Sequence edits in a minibinder against a glutamate ligase domain-containing protein

The target is a glutamate ligase domain-containing protein from Micrococcaceae, possibly one domain of a longer chain.

Target sequence: YGVDPKAVRRGIQAYVPGNHRIQPVARENGVLWVNDSKATNPHAAAASLGTFNNVIWIAGGLSKGVSYDDLVRDHAARLKAVVLIGTDTAPLADALKRHAPDVPVILPPAGDTENMQTAATGGAIAGGSPVSGETVMVRAVASAAQLAASGDTVLMAPAAASMDQFSSYAHRGDAFIEAVRELVEGQAKTGEE
Starting binder sequence: GKLREELEDFLKTVTDKQAKAVARFALALLERGGKGNYKIYFFSPSSKSLKKAVELFEKFINN

Folding the sequences together gives this model.
Amino acid sequence: YGVDPKAVRRGIQAYVPGNHRIQPVARENGVLWVNDSKATNPHAAAASLGTFNNVIWIAGGLSKGVSYDDLVRDHAARLKAVVLIGTDTAPLADALKRHAPDVPVILPPAGDTENMQTAATGGAIAGGSPVSGETVMVRAVASAAQLAASGDTVLMAPAAASMDQFSSYAHRGDAFIEAVRELVEGQAKTGEE
Amino acid sequence: GKLREELEDFLKTVTDKQAKAVARFALALLERGGKGNYKIYFFSPSSKSLKKAVELFEKFINN
């Protein structure tokens, strides 16, 4: 079985495991993309949230009864927007409502969800039919890209376990990396600012 | 057309970062020719500029 050496190198290069801990993934159009999928609880996420300014935060998952009040209160001033993932968004959304009420919170489509909505006080819920973790992350990354401007950091620091939508935190991190890579390649082709 | 101009004009002078994000999001979706199935929540907008950005976004999603 003769394999083209270039094809083997391409496969190896396409699969480079990240450490998923405050891992820079890309810098494009002045936006820094950071993978912190290993942040499976609020304490772990605090380190990465404290590192960056003007943060578009991708967060959520299995909260396992933890409180997000301290995390959100302590970092509210850094938040530009939040993109929620996870099947139960209420614990983090409620903390955002209490401690960062000016920060817009976006739920990307999780399936056959309807048009965009706004709410003054409603809970945020991932809706629609189940989709793959890869699709969840592609949609979250697309939402974050549309919010981001030069000088911003898109930080995927879920502060939650991954098993509701992913097989592991490594799978979640890999999905983020791939979604960012595809997005950045698309932006480079269109000549985006 | 008219909503695009309102968003662009708003973006010329806005300094509030959350308001900027909301308006840019609306403009980006408008440029893609579709709203998609996004949900966005505004819990308690406090500044005049953020309230204006939310108003413009709501015009976009209700249009």
């Amino acid at each position: 079985y003769g394999v083209d050496p270039k094809a083997v190198r391409r496969g190896i290069q396409a699969y480079v495991p990240g450490n998923h801990r405050i891992q820079p993934v890309a810098r494009e159009n002045g936006v820094l993309w950071v993978n912190d999928s290993k942040a499976t609880n609020p304490h772990a996420a605090a380190a990465s949230l404290g590192t960056f300014n003007n943060v578009i935060w991708i967060a959520g998952g299995l909260s396992k009864g933890v409180s997000y009040d301290d995390l959100v209160r302590d970092h509210a001033a850094r938040l530009k927007a939040v993109v929620l993932i996870g099947t139960d968004t209420a614990p983090l959304a409620d903390a955002l409502k209490r401690h960062a009420p000016d920060v817009p919170v976006i739920l990307p489509p999780a399936g056959d969800t309807e048009n965009m909505q706004t709410a003054a006080t409603g809970g945020a819920i991932a809706g629609g039919s189940p989709v793959s973790g890869e699709t969840v992350m592609v949609r979250a990354v697309a939402s974050a890209a549309q919010l981001a401007a030069s000088g911003d950091t898109v930080l995927m620091a879920p502060a939650a376990a991954s098993m509701d939508q992913f097989s592991s935190y490594a799978h979640r991190g890999d999905a983020f990396i791939e979604a960012v890579r595809e997005l950045v390649e698309g932006q480079a082709k269109t000549g985006e600012e | 057309g008219k909503l695009r101009e309102e968003l662009e004009d708003f973006l010329k002078t806005v300094t509030d970062k959350q308001a900027k994000a909301v308006a840019r999001f609306a403009l980006a979706l408008l440029e893609r020719g579709g709203k998609g199935n996004y949900k966005i929540y505004f819990f308690s907008p406090s500044s005049k500029s953020l309230k204006k950005a939310v108003e413009l976004f709501e015009k976009f999603i209700n249009n």

Nobody has made or tested any binder described here; the structures are computed models, and every effect on binding is a prediction.

1. The first parent is the starting design, and the edit is Y41I. Y41 sits in the binder's strand 1, where it forms a backbone-to-backbone H-bond pairing with the target's V105 and packs its ring on V105 and L107. Incorporating Y41I is predicted to boost affinity, so it becomes part of the parent. I41 keeps the backbone pairing and the packing on L107, but gives up side-chain packing on V105. Perhaps a smaller, purely aliphatic side chain simply suits these aliphatic neighbors better.

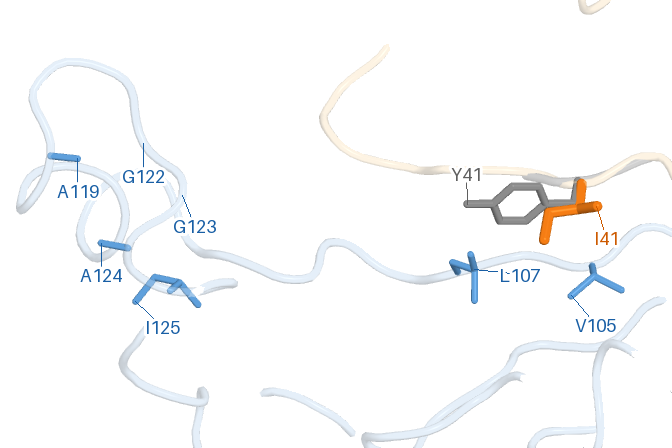
Close-up of Y41I with the old side chain in gray, the new one in orange and target residues, including V105 and L107, in blue. In every panel, a dashed line is a polar contact in that particular model; a bond that most other predictions lack is treated as absent in the text.

2. Next comes K17L/V22F, both in helix 2. In the parent, K17's side chain H-bonds to the target's N54 and to the backbone of A77, and it packs on K80. V22 packs on P104. Introduce K17L/V22F and what you get is a large predicted decline in binding; the parent stays. The model gives no trustworthy placement for the new side chains, so there are no contacts to compare. Leucine cannot replace lysine's H-bonds, and phenylalanine is much bulkier than valine. Either could hurt, and the pair doesn't tell us which.

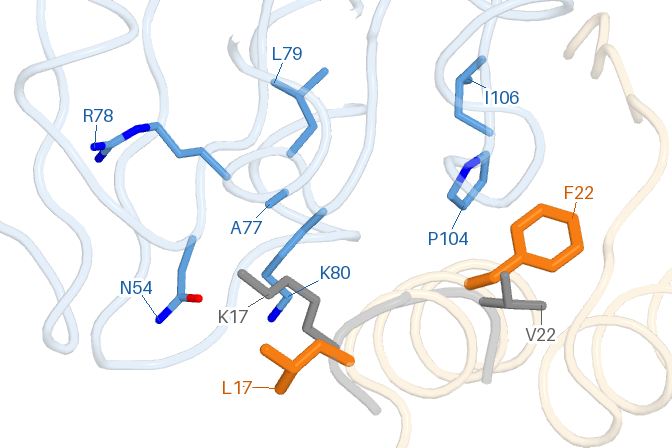
Close-up of K17L/V22F, with target residues including N54, A77, K80 and P104.

3. This design carries F43I/S46K, in the loop after strand 1. F43 packs across the target's A93, L96, K97, P101 and V105. S46 H-bonds to D102 through both its backbone and its side chain. Effect of F43I/S46K on modelled target engagement: reduced relative to the parent, which stays. I43 keeps only K97. K46 retains the backbone H-bond and packs on D102, but loses the side-chain H-bond. The likeliest reason is the lost aromatic surface at 43, though S46K may share the blame.

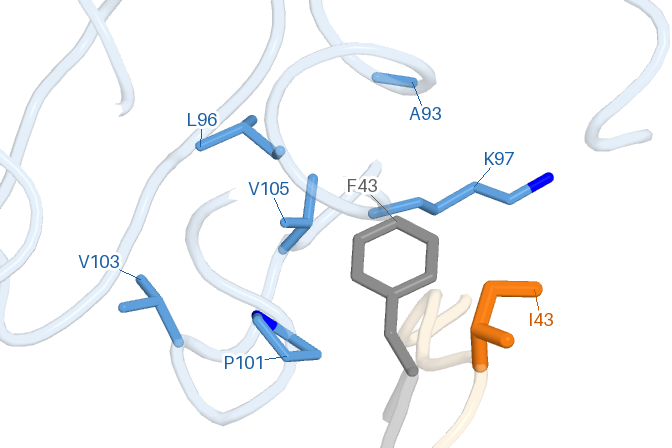
Close-up of F43I, with target residues including L96, K97, P101 and V105.

4. Now S46T by itself. S46 is the residue we just met, with its two H-bonds to the target's D102. S46T vs. the parent, in predicted binding: advantage to the parent, so the edit is dropped. Locally that is surprising. T46 keeps both H-bonds and adds packing on D102. What disappears is next door, where the binder's S44 loses its backbone pairing with P101. The extra methyl group may disturb the loop slightly, but the contacts at 46 don't explain the loss.

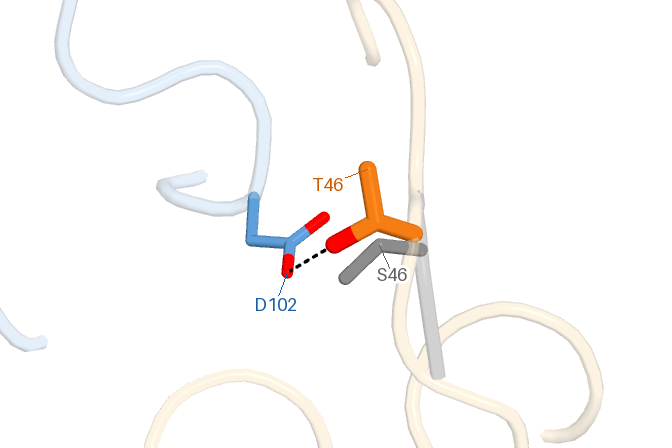
Close-up of S46T beside the target's D102.

5. Here we have I40F/S44E. I40, in strand 1, packs on the target's P104 and I106; S44, in the loop, pairs backbone to backbone with P101. Incorporating I40F/S44E is expected to reduce affinity, and the parent stays. F40 holds its old contacts and reaches L147 as well. E44, however, loses the pairing and only grazes P101 and D102. A negative side chain near the acidic D102 is a plausible problem, but the two edits aren't separated.

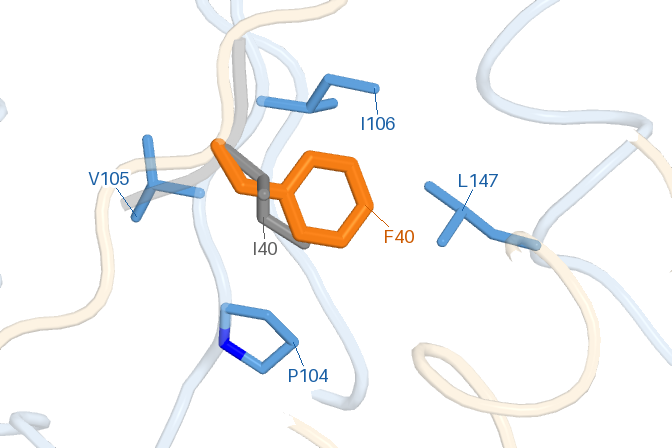
Close-up of I40F, with target residues P104, V105, I106 and L147.

6. Three edits arrive together: Q18N/S46T/L50Y. Q18, in helix 2, H-bonds to the backbone of the target's L79 and packs on D102, V103 and P104. S46 holds D102, and L50, in helix 3, packs on D102. Introduce Q18N/S46T/L50Y and what you get is a predicted improvement in binding, and all three edits join the parent. N18 now H-bonds to the backbones of both L79 and K80, T46 keeps its H-bonds, and Y50 adds P104. K17 loses its H-bond to N54. S46T alone lost against this same parent, so the gain probably depends on Q18N, L50Y or the combination; an aromatic ring against a proline is often favorable.

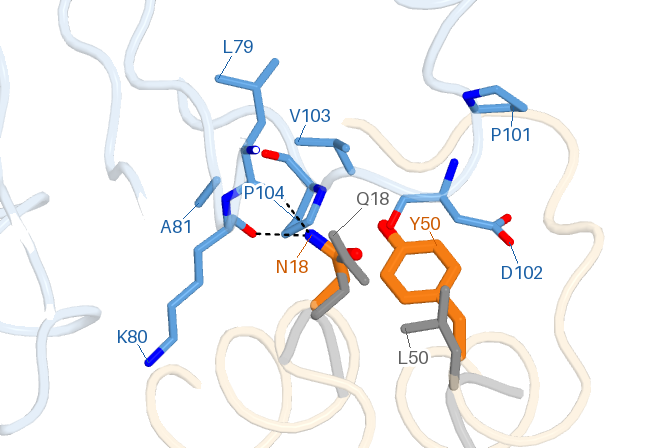
Close-up of Q18N and L50Y, with target residues including L79, K80, D102 and P104.

7. A21R is a single edit in the middle of helix 2, where A21 packs on the target's K80. Effect of A21R on computed target engagement: greatly reduced relative to the parent, which stays. The model offers no reliable position for R21. Still, arginine is far larger than alanine and positively charged, as K80 is, so crowding or repulsion would fit.

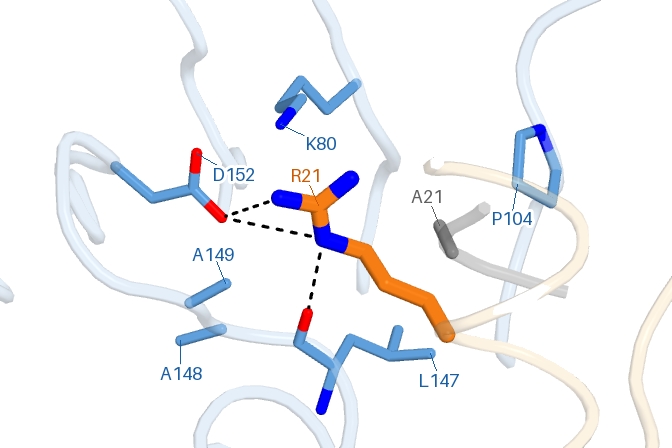
Close-up of A21R, with target residues including K80, L147 and D152.

8. This design has N18M/Y38T. N18 H-bonds to the backbones of the target's L79 and K80, and packs on D102, V103 and P104. Y38, in the loop before strand 1, packs on P109, S143 and Q146. N18M/Y38T vs. the parent, in predicted binding: a large advantage to the parent, which we keep. Neither new residue is placed with confidence. Methionine's side chain can't supply the asparagine's H-bonds, and threonine lacks tyrosine's ring, so either change could be costly.

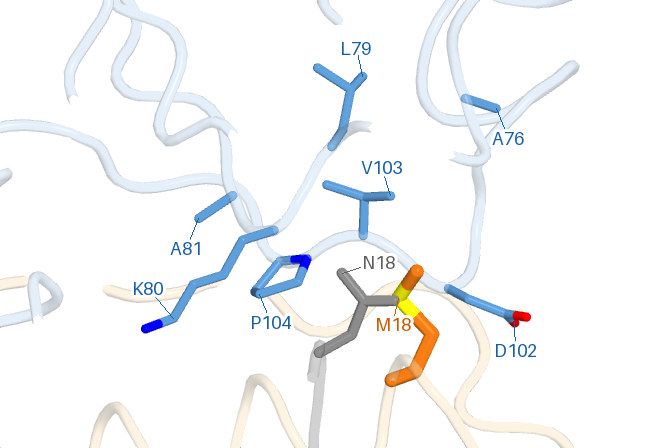
Close-up of N18M, with target residues including L79, K80, D102 and P104.

9. K20E reverses a charge in helix 2. In the parent, K20 has no steady contact with the target. Incorporating K20E is predicted to boost affinity, and E20 enters the parent. It forms a salt bridge with the target's K80, an attraction between opposite charges that lysine could not provide. Elsewhere, Y38 loses its packing on P109, S143 and Q146, so the modelled gain comes despite some lost contact.

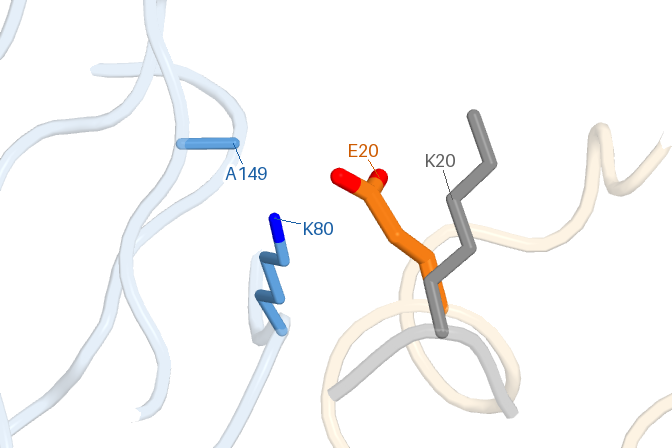
Close-up of K20E, with target residues K80 and A149.

10. Farther along helix 2 we find R24L/A28S. R24 packs on the target's A149 but places its positive charge close to K80. A28 packs on Q146. Introduce R24L/A28S and what you get is another predicted improvement in binding; both edits are carried forward. L24 makes only light contact with K80, Q146, L147, A148 and A149, while S28 still packs on Q146. E20 now packs on K80 besides bridging to it, though it also lies near the acidic D152. Relief of the repulsion at K80 is a reasonable explanation, but A28S hasn't been tried alone.

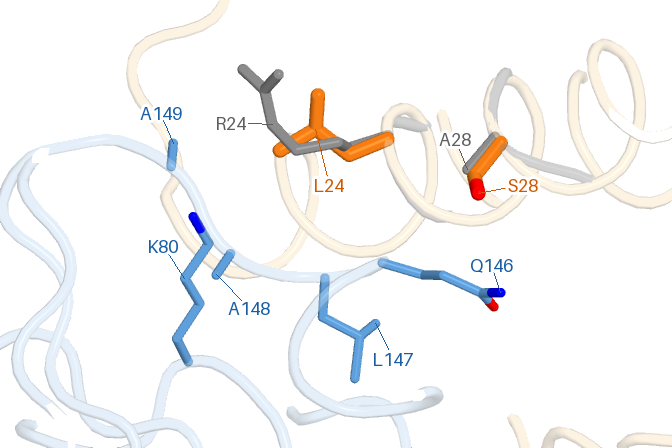
Close-up of R24L/A28S, with target residues K80, Q146, L147, A148 and A149.

11. F42N is a lone edit in the loop just after strand 1, where F42 lightly touches the target's P104. Effect of F42N on modelled target engagement: reduced relative to the parent, which stays. N42 has no steady contact. Nearby, Y50 also lets go of P104, and S47 loses its backbone H-bond to D102. A small polar side chain seems a poor substitute for an aromatic one beside proline.

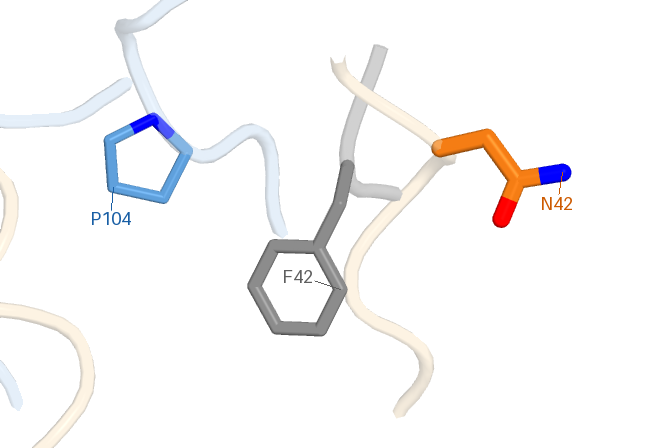
Close-up of F42N beside the target's P104.

12. F42N returns within N37E/K39Q/F42N. N37, in a loop, grazes the target's P109. K39, in strand 1, pairs with the backbone of L107 and packs on it, and F42 grazes P104. N37E/K39Q/F42N vs. the parent, in predicted binding: a large advantage to the parent, which remains. Yet E37 still skims P109, Q39 keeps both contacts, and N42 still skims P104. The contacts don't account for so large a drop.

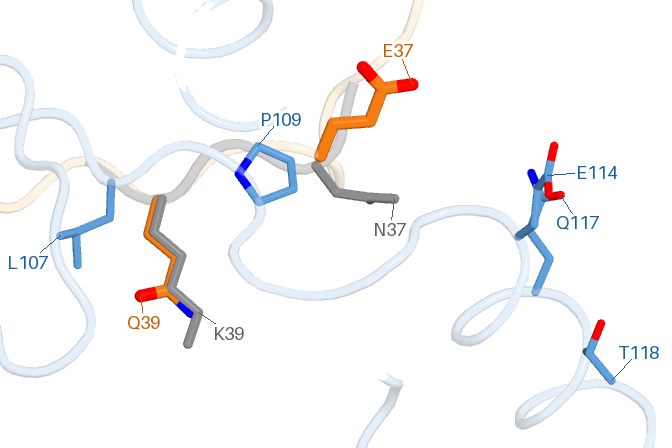
Close-up of K39Q and N37E, with target residues including L107 and P109.

13. Now L3I/N37E/I40V. L3, in helix 1, has no steady target contact; N37 grazes the target's P109, and I40 packs on I106. Incorporating L3I/N37E/I40V is not expected to alter affinity appreciably, so the parent stays. I3 remains clear of the target, E37 packs on P109, and V40 still packs on I106. R32 loses an H-bond to Q146. Two of these swaps exchange similar aliphatic residues, which fits the small effect.

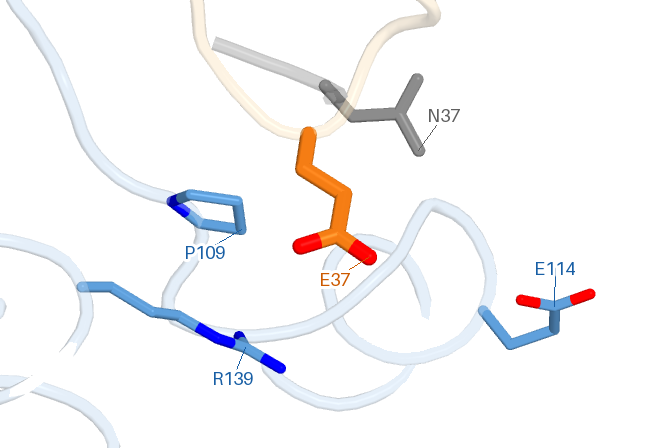
Close-up of N37E, with target residues P109, E114 and R139.

14. This design combines L24R/N37E/F43Q. L24 lightly touches the target around K80 and L147, N37 grazes P109, and F43 packs on L96, K97, P101 and V105. Introduce L24R/N37E/F43Q and what you get is a large predicted decline in binding; the parent stays. R24 again sits near K80 with a matching charge, and Q43 keeps K97 and P101 but loses L96 and V105. Repulsion and lost aromatic packing are both credible causes, and we can't apportion them.

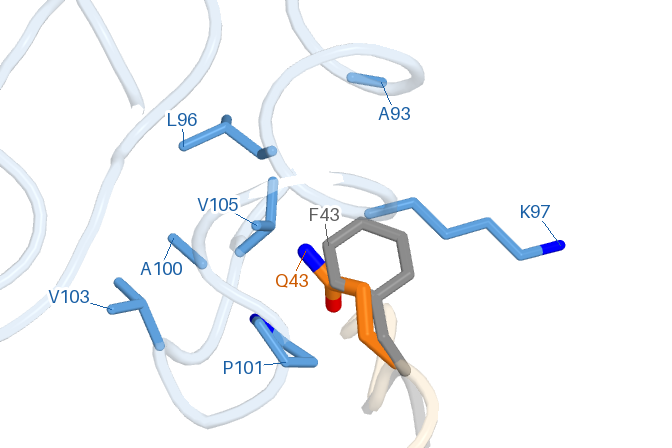
Close-up of F43Q, with target residues including L96, K97, P101 and V105.

15. Next is R32N/F42N. R32, near the end of helix 2, H-bonds to the target's Q146, while F42 grazes P104. Effect of R32N/F42N on computed target engagement: greatly reduced relative to the parent, which stays. N32 only skims Q146, and N42 has no steady contact. S28 picks up an H-bond to Q146, evidently not enough to compensate. F42N alone brought a smaller loss, so the shorter side chain at 32 probably adds a cost.

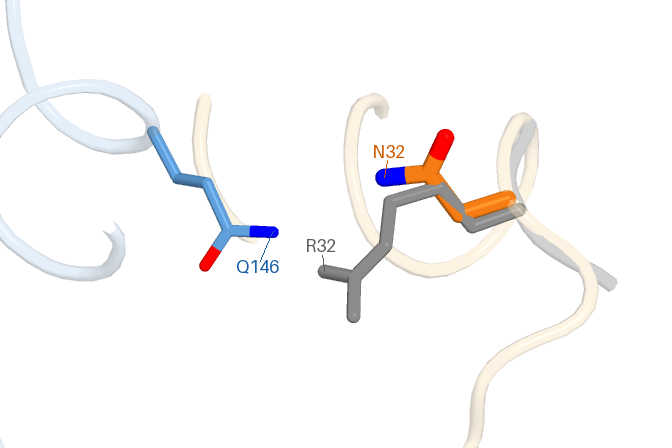
Close-up of R32N beside the target's Q146.

16. K39Q/F42N revisits two familiar positions: K39 pairs with and packs on the target's L107, and F42 grazes P104. K39Q/F42N vs. the parent, in predicted binding: a large advantage to the parent, which we retain. Q39 keeps the backbone pairing but not the packing, and N42 loses steady contact. Since this is worse than F42N alone, K39Q likely contributes; glutamine is shorter than lysine and uncharged.

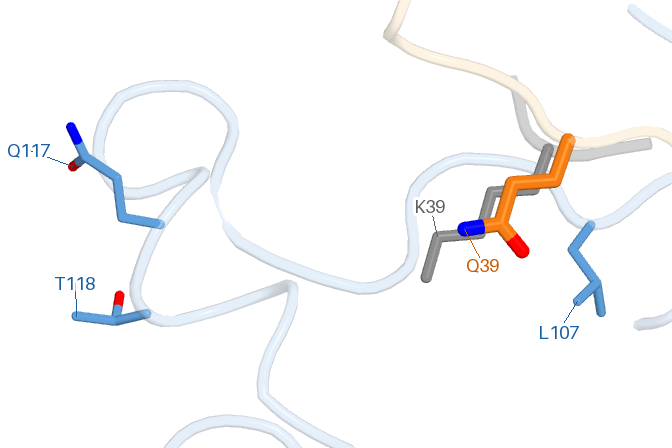
Close-up of K39Q, with target residues L107, Q117 and T118.

17. F60L lies in helix 3, and F60 has no steady contact with the target. Incorporating F60L is predicted to leave affinity about where it was, and the parent stays. L60 makes no steady contact either. Y38 drops its packing on P109, without much apparent consequence. One hydrophobic residue replaces another away from the interface, so a small effect is unsurprising.

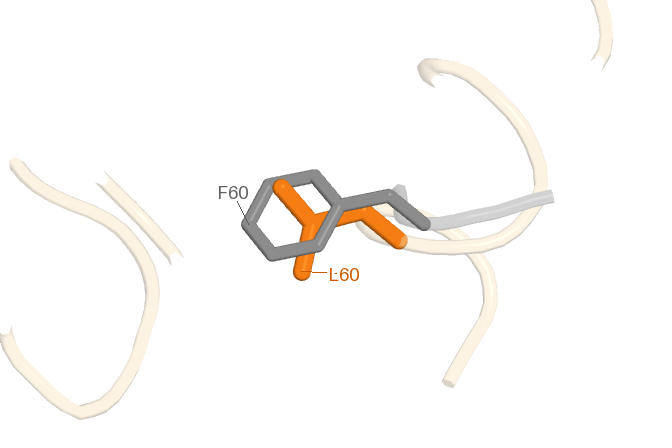
Close-up of F60L, where no target residue is close enough to be drawn.

18. The edits here are L24R/K39Q/F42N. L24 lightly touches the target around K80 and L147, K39 pairs with and packs on L107, and F42 grazes P104. Introduce L24R/K39Q/F42N and what you get is a large predicted decline in binding, so the parent stands. R24 packs on A149, Q39 keeps its contacts, and N42 has none that is steady. K17 loses packing on N54, R78 and L79. A positive charge returning to K80's neighborhood may contribute, alongside the loss at 42.

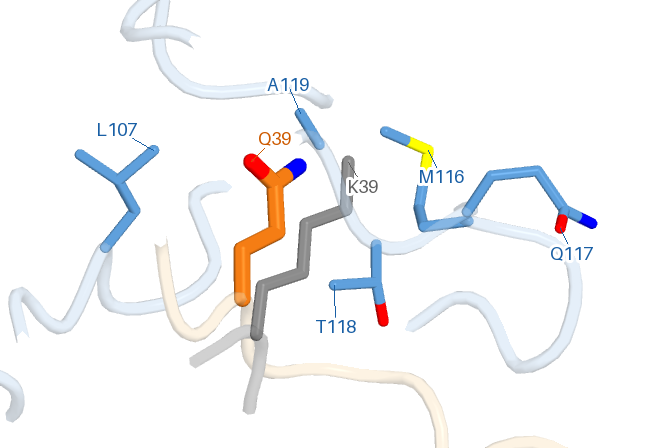
Close-up of K39Q, with target residues including L107, Q117 and T118.

The overall best is the design from paragraph 10, carrying Y41I/Q18N/S46T/L50Y/K20E/R24L/A28S. Its predicted binding is far better than the starting design's.

Final binder sequence: GKLREELEDFLKTVTDKNAEAVALFALSLLERGGKGNYKIIFFSPTSKSYKKAVELFEKFINN

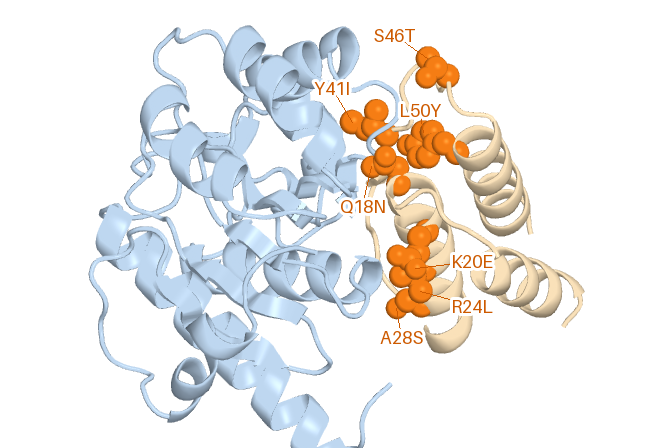
The whole final complex, with the target in pale blue, the binder in pale orange and the side chains that differ from the start as orange spheres.

So what does this target want from a binder? Along helix 2, the predictions favor a negative residue at 20 to meet the target's K80, and a small one at 21. Leucine at 24 looks better than arginine, though that position was never tested alone. Asparagine at 18 and lysine at 17 offer H-bonds to the target's backbone, and arginine at 32 reaches Q146; their replacements all came in combinations.

In strand 1, isoleucine at 41 is favored over tyrosine, and lysine at 39 seems worth keeping. Isoleucine or valine appears acceptable at 40. In the following loop, keep phenylalanine at 42, where asparagine alone weakens the prediction, and probably at 43, where isoleucine and glutamine both appear in losing designs. At 46, a small hydroxyl residue can hold D102, but threonine helps only in company. Tyrosine at 50 belongs to that same winning group.

What to avoid, then, is added positive charge or bulk near K80, and polar replacements for the loop aromatics. Position 60 tolerates leucine, and 37 accepts glutamate in at least one background. The favored pattern is a negative charge facing K80, H-bonds to exposed backbone and D102, and hydrophobic side chains over the target's P101 to L107 stretch.